# Side chains at the interface of a nanobody and a RelE/StbE toxin

The target was a bacterial mRNA interferase toxin of the RelE/StbE family, from a type II toxin-antitoxin system.

Target sequence: MVETPRFRRMFRKHVRRDPALRVRIEQTLHLMSEDAFAPSLATHKLSGDLFGLLACSCGYDCRIISTIEVDDVAQQEVVLLLSIGTHEEVY

Starting nanobody: QLQLVESGGGLVQAGGSMRLSCAASGSSDVIVEGWHRQAPGKQRELVAAILLSRTKYDDSVKGRFTISRDNTKNTVYLQMNSLKVEDTAVYYCARIDMSDDGIGLYWGQGTQVTVSS

This is the structural model for those sequences.
Amino acid sequence: MVETPRFRRMFRKHVRRDPALRVRIEQTLHLMSEDAFAPSLATHKLSGDLFGLLACSCGYDCRIISTIEVDDVAQQEVVLLLSIGTHEEVY
Amino acid sequence: QLQLVESGGGLVQAGGSMRLSCAASGSSDVIVEGWHRQAPGKQRELVAAILLSRTKYDDSVKGRFTISRDNTKNTVYLQMNSLKVEDTAVYYCARIDMSDDGIGLYWGQGTQVTVSS
């Protein structure tokens, strides 16, 4: 997995607002590193699949926005972490 | 409300080059921006995108098309080289923003690109 600067900024923002989220987000990231499509993540395409963006659950009111990139050099899929938002912010 | 204004389309011979521009009015937290195209009788398909700092291309345009951004002009460009007849389509710029007010999806008006043999 690759974290973007935006993802890190949104992580700090959401944890500052709700410190209990830190453990839940960290647990979600661990699970994503093993399987980005594990059932408990409820990973799904954002509406319309316009750019290949995905959302998964990091709690009741927590969503991680990501995409899957192919690393041309390594010929491997990489999960790119783009942002974190609430249910209302994402949907 | 954010608006996307496209420019630069038209008629070009196969093998030629063309540059499309997409200027955004307003400011917001962009997470992805890029270009889609729709040929007659086909579905709209992704051509190229900028996801924050990374670029992404459809396999059919890799090596020929280059997407770039001028942050000072809030404008995204698509440089199209070695154009082929099959590149003929309406090209739409699109952008997804994410702010405290939620996700915003924005489309340009579309610009026709016609490649003649």

The site spanned a target loop bearing Leu50, Phe51 and Leu53, strands bearing Ile65, Thr67, Glu69 and Leu82, a helix with Arg6 and Lys13, and a loop around Glu89. Numbering is sequential along each chain and follows no antibody scheme. All structures and outcomes were computed predictions, untested by experiment.

## CDR1, CDR2 and the surface around target Phe51

The first design swapped aspartate 29 to glutamate and alanine 94 to tyrosine. Asp29 had grazed target Arg6, and Ala94 had rested against target Phe51. Put simply, the pair was predicted to make the nanobody stick less tightly than the start. Glu29 formed salt bridges with target Arg6 and Arg9, but Tyr94 hardly met Phe51, and binder His36 lost its hydrogen bond to the backbone of target Leu50. The bulky tyrosine may have crowded that loop.

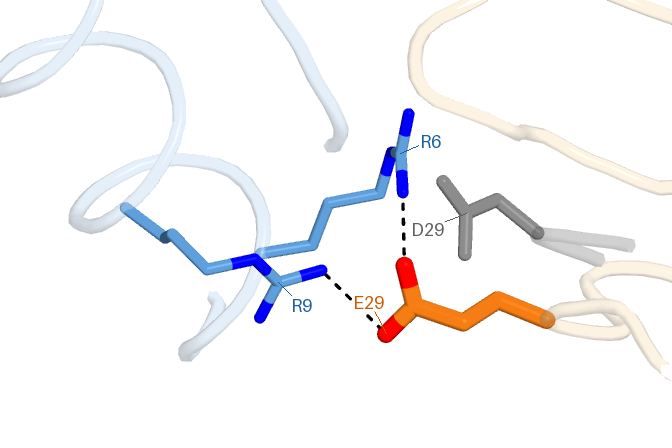
Aspartate 29 to glutamate, with the old side chain in gray, the new in orange, and target Arg6 and Arg9 in blue. The close-ups each come from a single predicted structure, whose polar contacts are dashed; only those that persist from model to model count as bonds in the text.

Again from the start, CDR2 took leucine 52 to proline and lysine 56 to arginine. Leu52 had contacted target Thr4, Arg6 and Leu82, while Lys56 had only brushed target Phe51 and Glu69. With these swaps, predicted binding improved, and this became the best design so far. Pro52 kept the Thr4 and Leu82 contacts. Arg56 hydrogen-bonded to target Thr67 and the Phe51 backbone and formed a salt bridge with Glu69. Arginine's broad guanidinium group can reach several partners at once, which may have helped, though proline could also have steadied the loop.

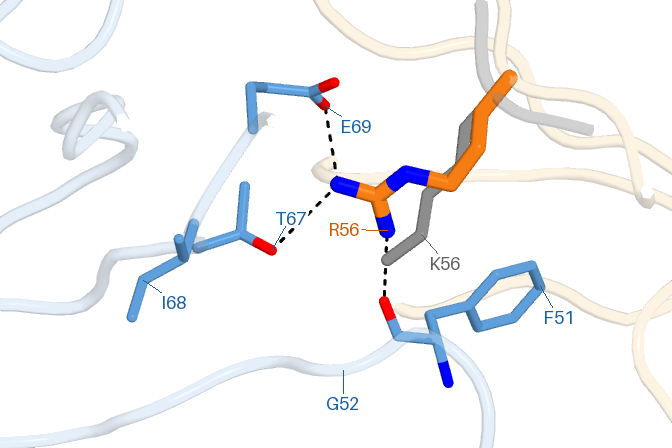
Lysine 56 to arginine beside target Phe51, Thr67 and Glu69.

Next came aspartate 29 to glutamine and valine 32 to methionine. Asp29 had by now paired with target Arg6 and Arg9, and Val32 had leaned on target Phe51. Carrying both swaps, the binder was greatly impaired in modelled binding relative to the best design so far. It could not be placed reliably, so contacts offered no explanation.

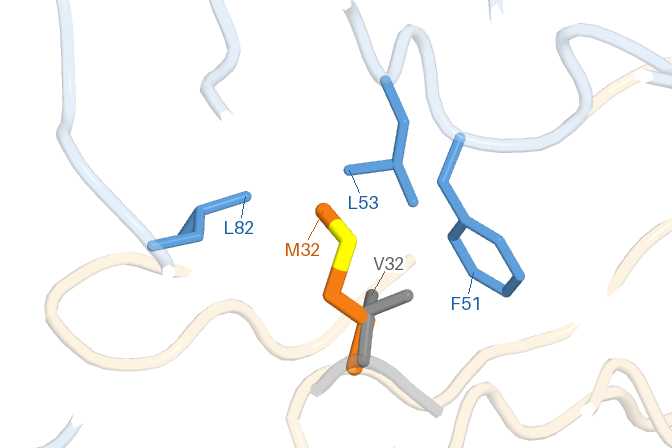
Valine 32 to methionine with target Phe51, Leu53 and Leu82.

Glycine 34 to leucine and glycine 102 to serine altered residues that had lightly touched target Phe51 and Glu89, respectively. In short, the binder was expected to stick far less tightly. No trustworthy pose emerged. Either position might need glycine's small size or flexibility.

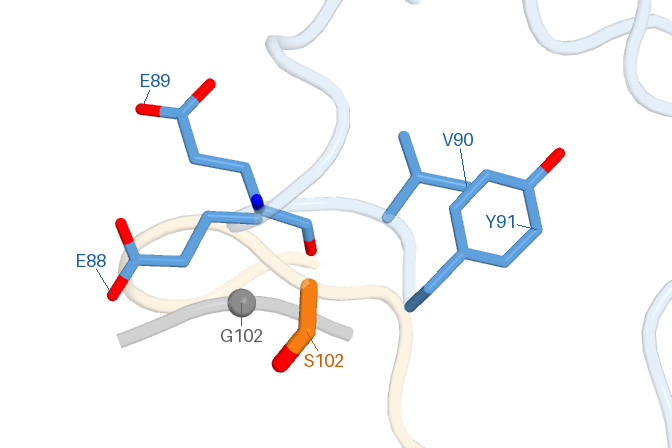
Glycine 102 to serine, laid onto the earlier design's pose, near target Glu88 through Tyr91.

Another design combined glutamate 33 to tyrosine with leucine 105 to serine. Glu33 had skimmed target Phe51, and Leu105 had lacked a stable partner. Here predicted binding suffered. Tyr33 still only skimmed Phe51 and Ser105 just reached target Gly48, changes too faint to explain the loss.

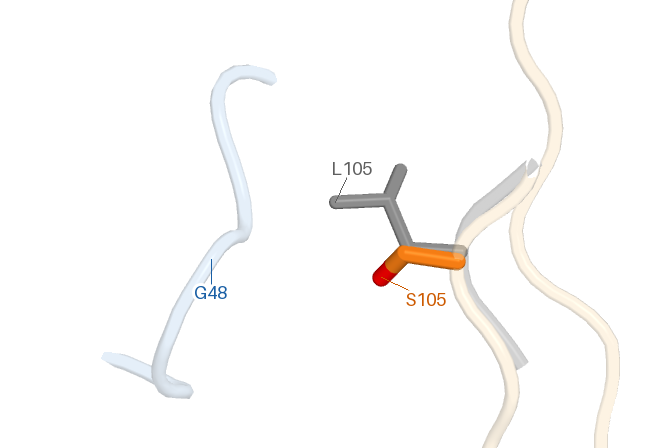
Leucine 105 to serine next to target Gly48.

Isoleucine 31 to leucine came with arginine 56 to tyrosine. Ile31 had sat against target Leu82, and Arg56 had linked target Phe51, Thr67 and Glu69. With this pair, the binder fell far below the best design so far in computed binding. Leu31 lay against target Arg6, while Tyr56 found no lasting contact. Losing the arginine's polar network was a plausible contributor.

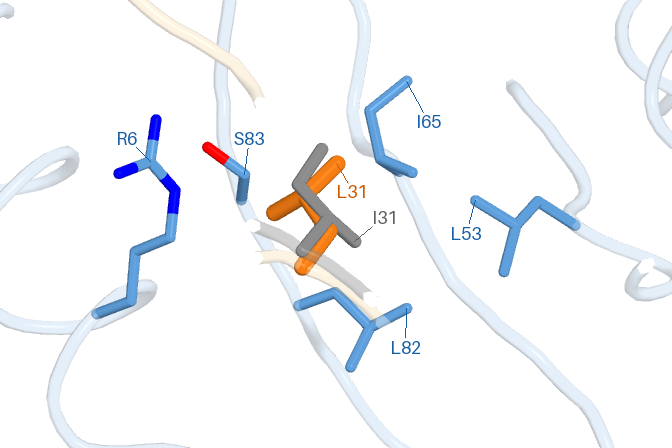
Isoleucine 31 to leucine among target Arg6, Leu53, Ile65 and Leu82.

## CDR3, CDR1 and the region from target Arg6 to Glu89

The next swaps were glutamate 33 to phenylalanine and isoleucine 103 to tyrosine. Glu33 had been at the edge of target Phe51. Ile103 had contacted target Ile65 and Val90, with a backbone hydrogen bond to Glu89. Simply stated, the predicted hold loosened. Phe33 had no steady partner, and Tyr103 kept Val90 and the backbone bond but traded Ile65 for target Leu46. Both designs with an aromatic residue at 33 had lost ground, which cast suspicion on that position.

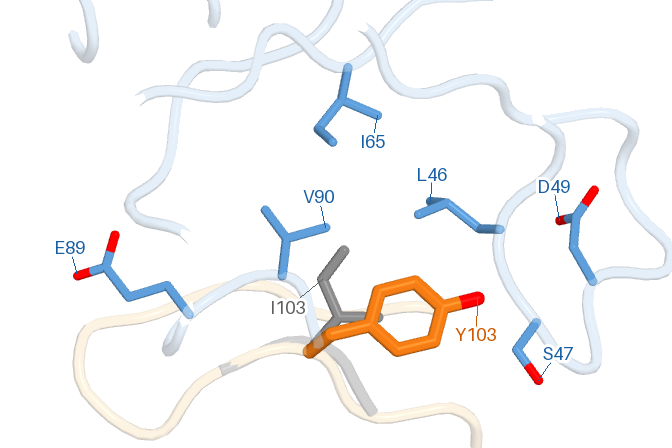
Isoleucine 103 to tyrosine with target Leu46, Ile65, Glu89 and Val90.

Arginine 56 to lysine was paired with methionine 98 to glutamine. Arg56 had held its network around target Thr67, and Met98 had touched target Ile65 and Glu89 while its backbone bonded to Arg6. As for this combination, predicted binding was about the same, and it was not kept. The pose shifted, Lys56 merely grazed target Phe51, and Gln98 met target Arg6 and Met10 and hydrogen-bonded to Ser83. A gain at 98 may have offset a loss at 56.

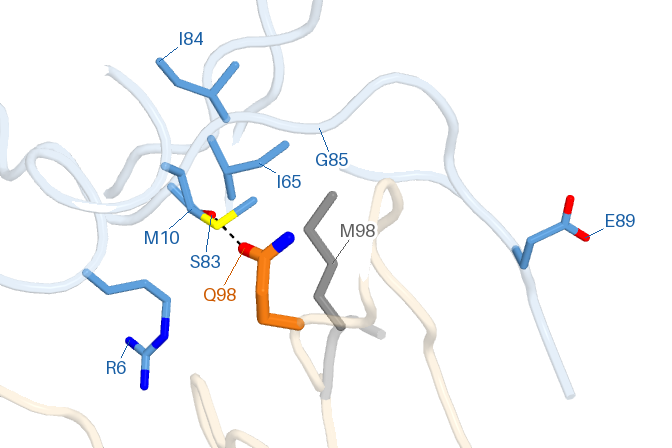
Methionine 98 to glutamine near target Arg6, Met10, Ile65 and Ser83.

Isoleucine 31 to arginine and leucine 105 to isoleucine changed, respectively, a residue lying on target Leu82 and one without a regular partner. So altered, the binder was predicted to bind much worse than the best design so far. Ile105 reached target Gly48 and Asp49, but Arg31 settled on nothing, and binder Arg56 lost its bond to target Thr67. A positive charge probably fitted poorly between hydrophobic residues and target Arg6.

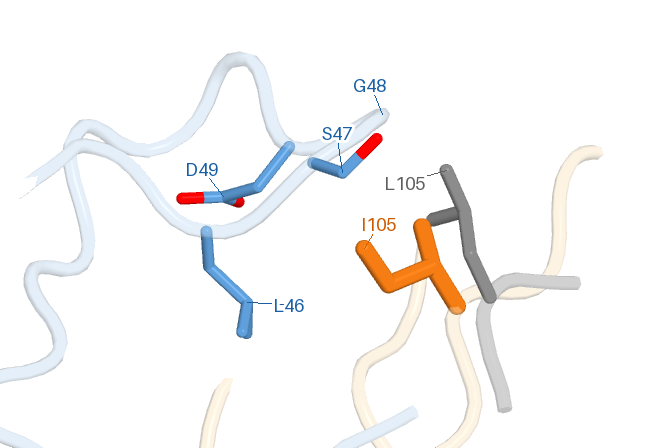
Leucine 105 to isoleucine along target Leu46 through Asp49.

Isoleucine 31 to lysine was tried with alanine 94 to methionine, where the old residues had met target Leu82 and Phe51, respectively. Put plainly, the swaps made the modelled binder stick far less tightly. Its placement was uncertain. Charge at 31 and bulk at 94 both echoed earlier losses, and either could have been responsible.

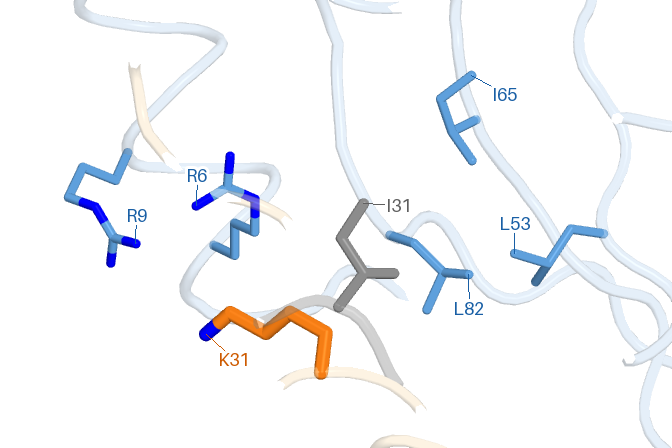
Isoleucine 31 to lysine with target Arg6, Arg9, Leu53 and Leu82.

Aspartate 29 to tyrosine and serine 99 to arginine followed. Asp29 had formed salt bridges with target Arg6 and Arg9, and Ser99 had brushed target Glu89. For this pair, computed binding suffered. Tyr29 scarcely touched Arg6, and Arg99 made no salt bridge with Glu89. The design seemed to give up charge pairing for nothing in return.

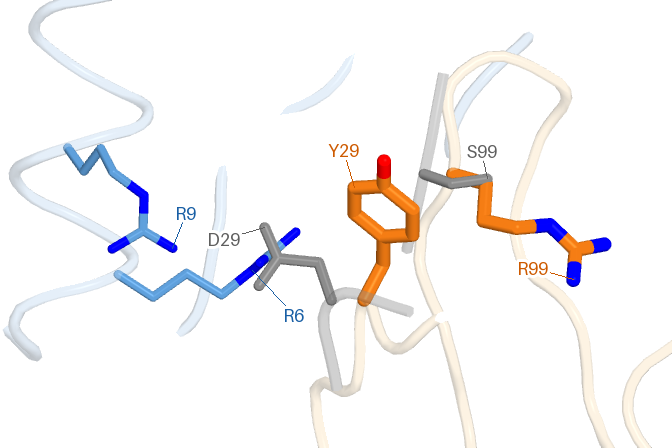
Aspartate 29 to tyrosine and serine 99 to arginine, with target Arg6 and Arg9.

Arginine 54 to tyrosine accompanied isoleucine 103 to proline. Arg54 had rested on target Glu69, and Ile103 had engaged target Ile65, Val90 and the Glu89 backbone. Bearing these swaps, the binder trailed the best design so far in predicted binding. Tyr54 contacted target Glu69 and Leu80, while Pro103 touched only target Leu46. Proline has no backbone amide hydrogen to donate, which may explain why the bond to Glu89 disappeared.

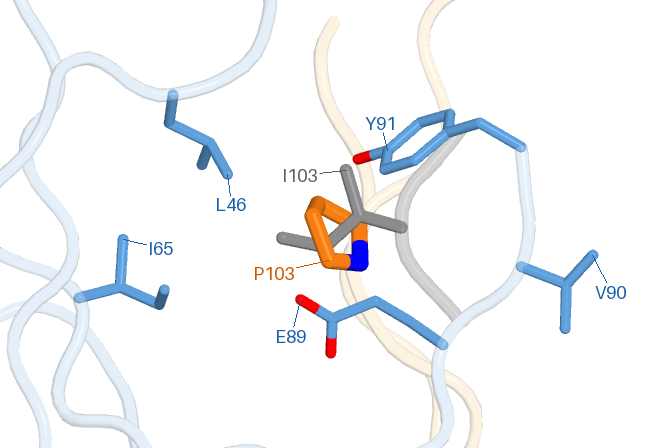
Isoleucine 103 to proline beside target Leu46, Ile65, Glu89 and Val90.

Glycine 34 to histidine and isoleucine 103 to threonine replaced a faint contact with target Phe51 and closer ones with target Ile65, Glu89 and Val90. In brief, the binder was expected to hold much less tightly. Without a dependable pose the cause stayed open, though both designs that enlarged Gly34 had now fared very badly.

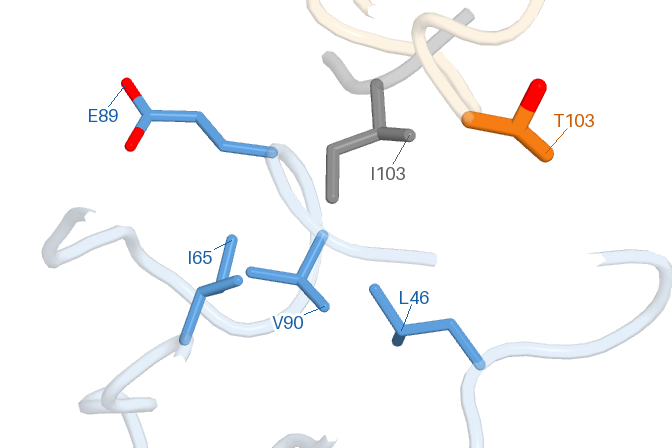
Isoleucine 103 to threonine, laid onto the earlier design's pose, with target Leu46, Ile65, Glu89 and Val90.

## The target's strands and their flanking loops

Aspartate 29 to glutamine was combined with alanine 49 to tyrosine. Asp29 had paired with target Arg6 and Arg9, and Ala49 had lain against target Phe51. With these changes, modelled binding declined. Gln29 hydrogen-bonded to Arg6, and Tyr49 kept Phe51 and bonded to target Glu69. However, binder Pro52 lost target Thr4 and Leu82, and binder Arg56 lost the Phe51 backbone. The ring may have displaced CDR2, and the missing charge at 29 may also have mattered.

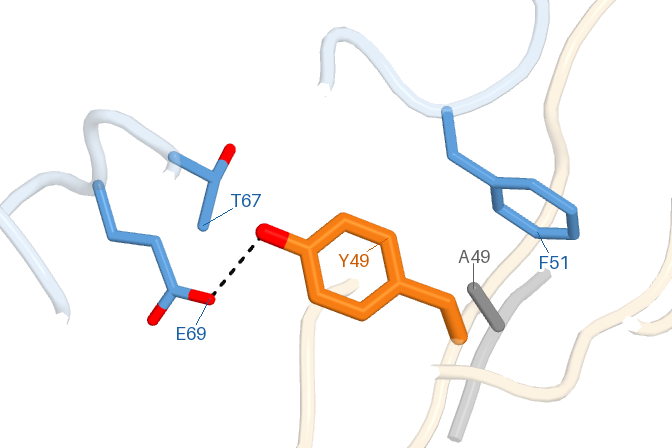
Alanine 49 to tyrosine near target Phe51, Thr67 and Glu69.

Isoleucine 31 to leucine was then joined with leucine 105 to isoleucine. Ile31 had touched target Leu82, and Leu105 had made no consistent contact. Carrying both, the binder improved in predicted binding and became the best design so far. Leu31 lay on target Arg6, and Ile105 grazed target Ser47 and Leu50. The salt bridge to target Glu69 passed from binder Arg56 to Arg54. The earlier design with Arg31 and Ile105 differed only at 31, so leucine was clearly favored over arginine there, probably for being nonpolar. The result also pointed to Tyr56 as the likelier liability in the earlier Leu31 design.

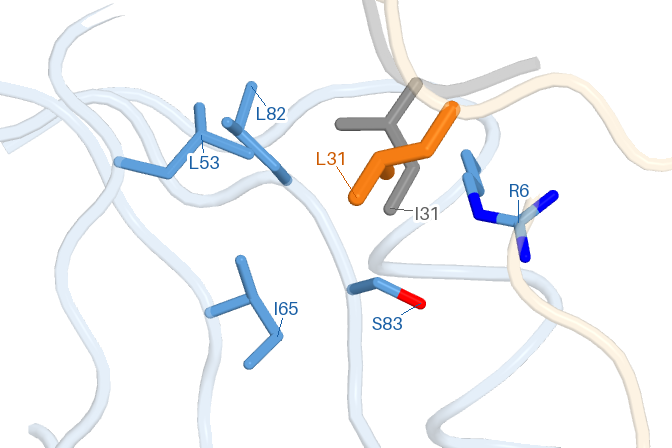
Isoleucine 31 to leucine with target Arg6, Leu53, Leu82 and Ser83.

On that background, CDR3 took methionine 98 to glutamine and isoleucine 103 to phenylalanine. Met98 had contacted target Ile65 and Ser83, with a backbone bond to Arg6, and Ile103 had held target Val90 and the Glu89 backbone. Put simply, the swaps were predicted to make the binder stick more tightly, and both were carried forward. Gln98 hydrogen-bonded to target Arg6, Ser83 and the Ile84 backbone. Phe103 nestled against target Leu46, Ile65, His87 and Glu88, with backbone bonds to Glu89 and Tyr91. The amide probably satisfied polar groups while the ring covered more surface, but their contributions could not be separated.

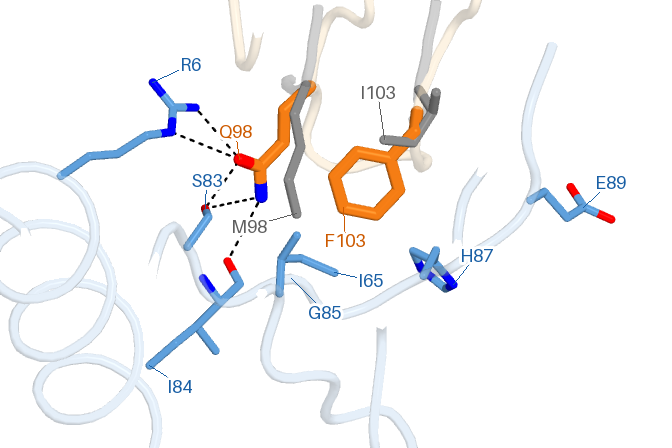
Methionine 98 to glutamine and isoleucine 103 to phenylalanine, with target Arg6, Ile65, Ser83, His87 and Glu89.

Valine 32 to isoleucine came with phenylalanine 103 to isoleucine. Val32 had touched target Phe51 and Leu53, and Phe103 had spanned target Leu46, Ile65, His87 and Glu88. In this case, expected binding suffered. Ile32 kept valine's partners, whereas Ile103 covered Ile65 and Val90 and lacked the backbone bond to target Tyr91. This suggested that the ring mattered, without clearing the swap at 32.

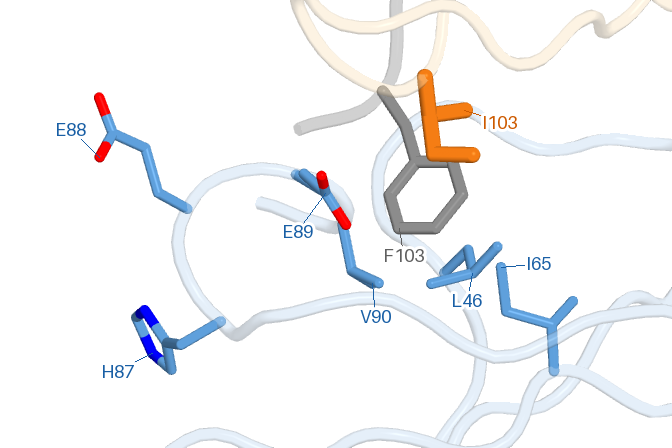
Phenylalanine 103 to isoleucine among target Leu46, Ile65, His87 and Val90.

Arginine 54 to tyrosine was paired with aspartate 100 to glutamine. Arg54 had formed a salt bridge with target Glu69, and Asp100 had formed another with target Lys13, besides a backbone bond to Thr86. With both swaps, the binder was weaker in predicted binding than the best design so far. Tyr54 still lay against target Glu69 and Leu80, but Gln100 only brushed target Glu89. Losing charge pairs was the likely cost, even though binder Arg56 regained its bridge to Glu69.

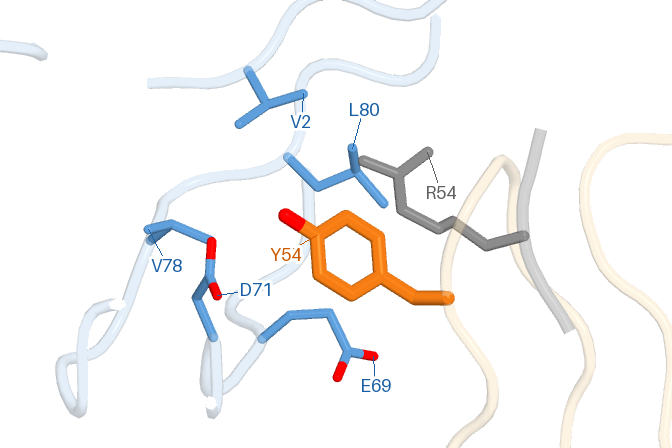
Arginine 54 to tyrosine near target Val2, Glu69 and Leu80.

## The whole interface

The best design overall carried Leu31, Pro52, Arg56, Gln98, Phe103 and Ile105. It was predicted to bind far better than the start, with a confidently modelled interface.

Final nanobody: QLQLVESGGGLVQAGGSMRLSCAASGSSDVLVEGWHRQAPGKQRELVAAILPSRTRYDDSVKGRFTISRDNTKNTVYLQMNSLKVEDTAVYYCARIDQSDDGFGIYWGQGTQVTVSS

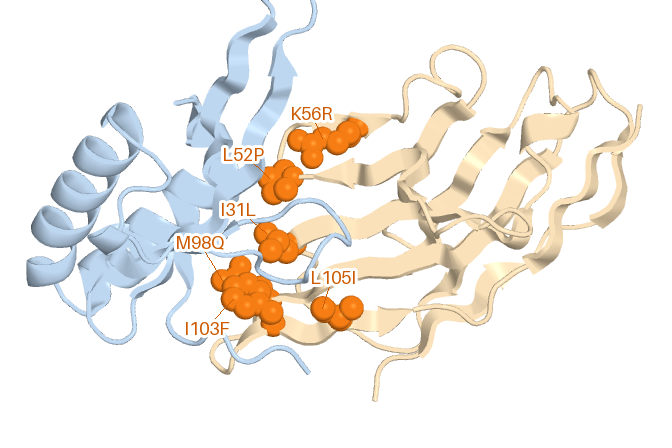
The final complex, with the target in pale blue, the binder in pale orange, and side chains that differ from the start as orange spheres.

The predictions favored a close fit around target Leu50 and Phe51, supplied by binder Val32, His36, Leu46, Ala49, Ala94, Ile96 and Trp107. They also favored an aliphatic residue at 31, proline at 52 against target Thr4 and Leu82, and isoleucine at 105 by target Ser47. At 103 they preferred phenylalanine, with its ring on target Leu46 and Ile65 and its backbone bonded to the Glu89 loop.

The preferred polar residues had matching partners: Asp29 with target Arg6, Arg54 with target Glu69, Arg56 with target Thr67, Gln98 with target Ser83, and Asp100 with target Lys13.

Because swaps came in pairs, most warnings were tentative. The predictions disfavored positive charge at 31, extra bulk at 32, 34, 49 or 94, aromatic rings at 33, 54 or 56, proline or threonine at 103, and removal of the aspartates at 29 and 100.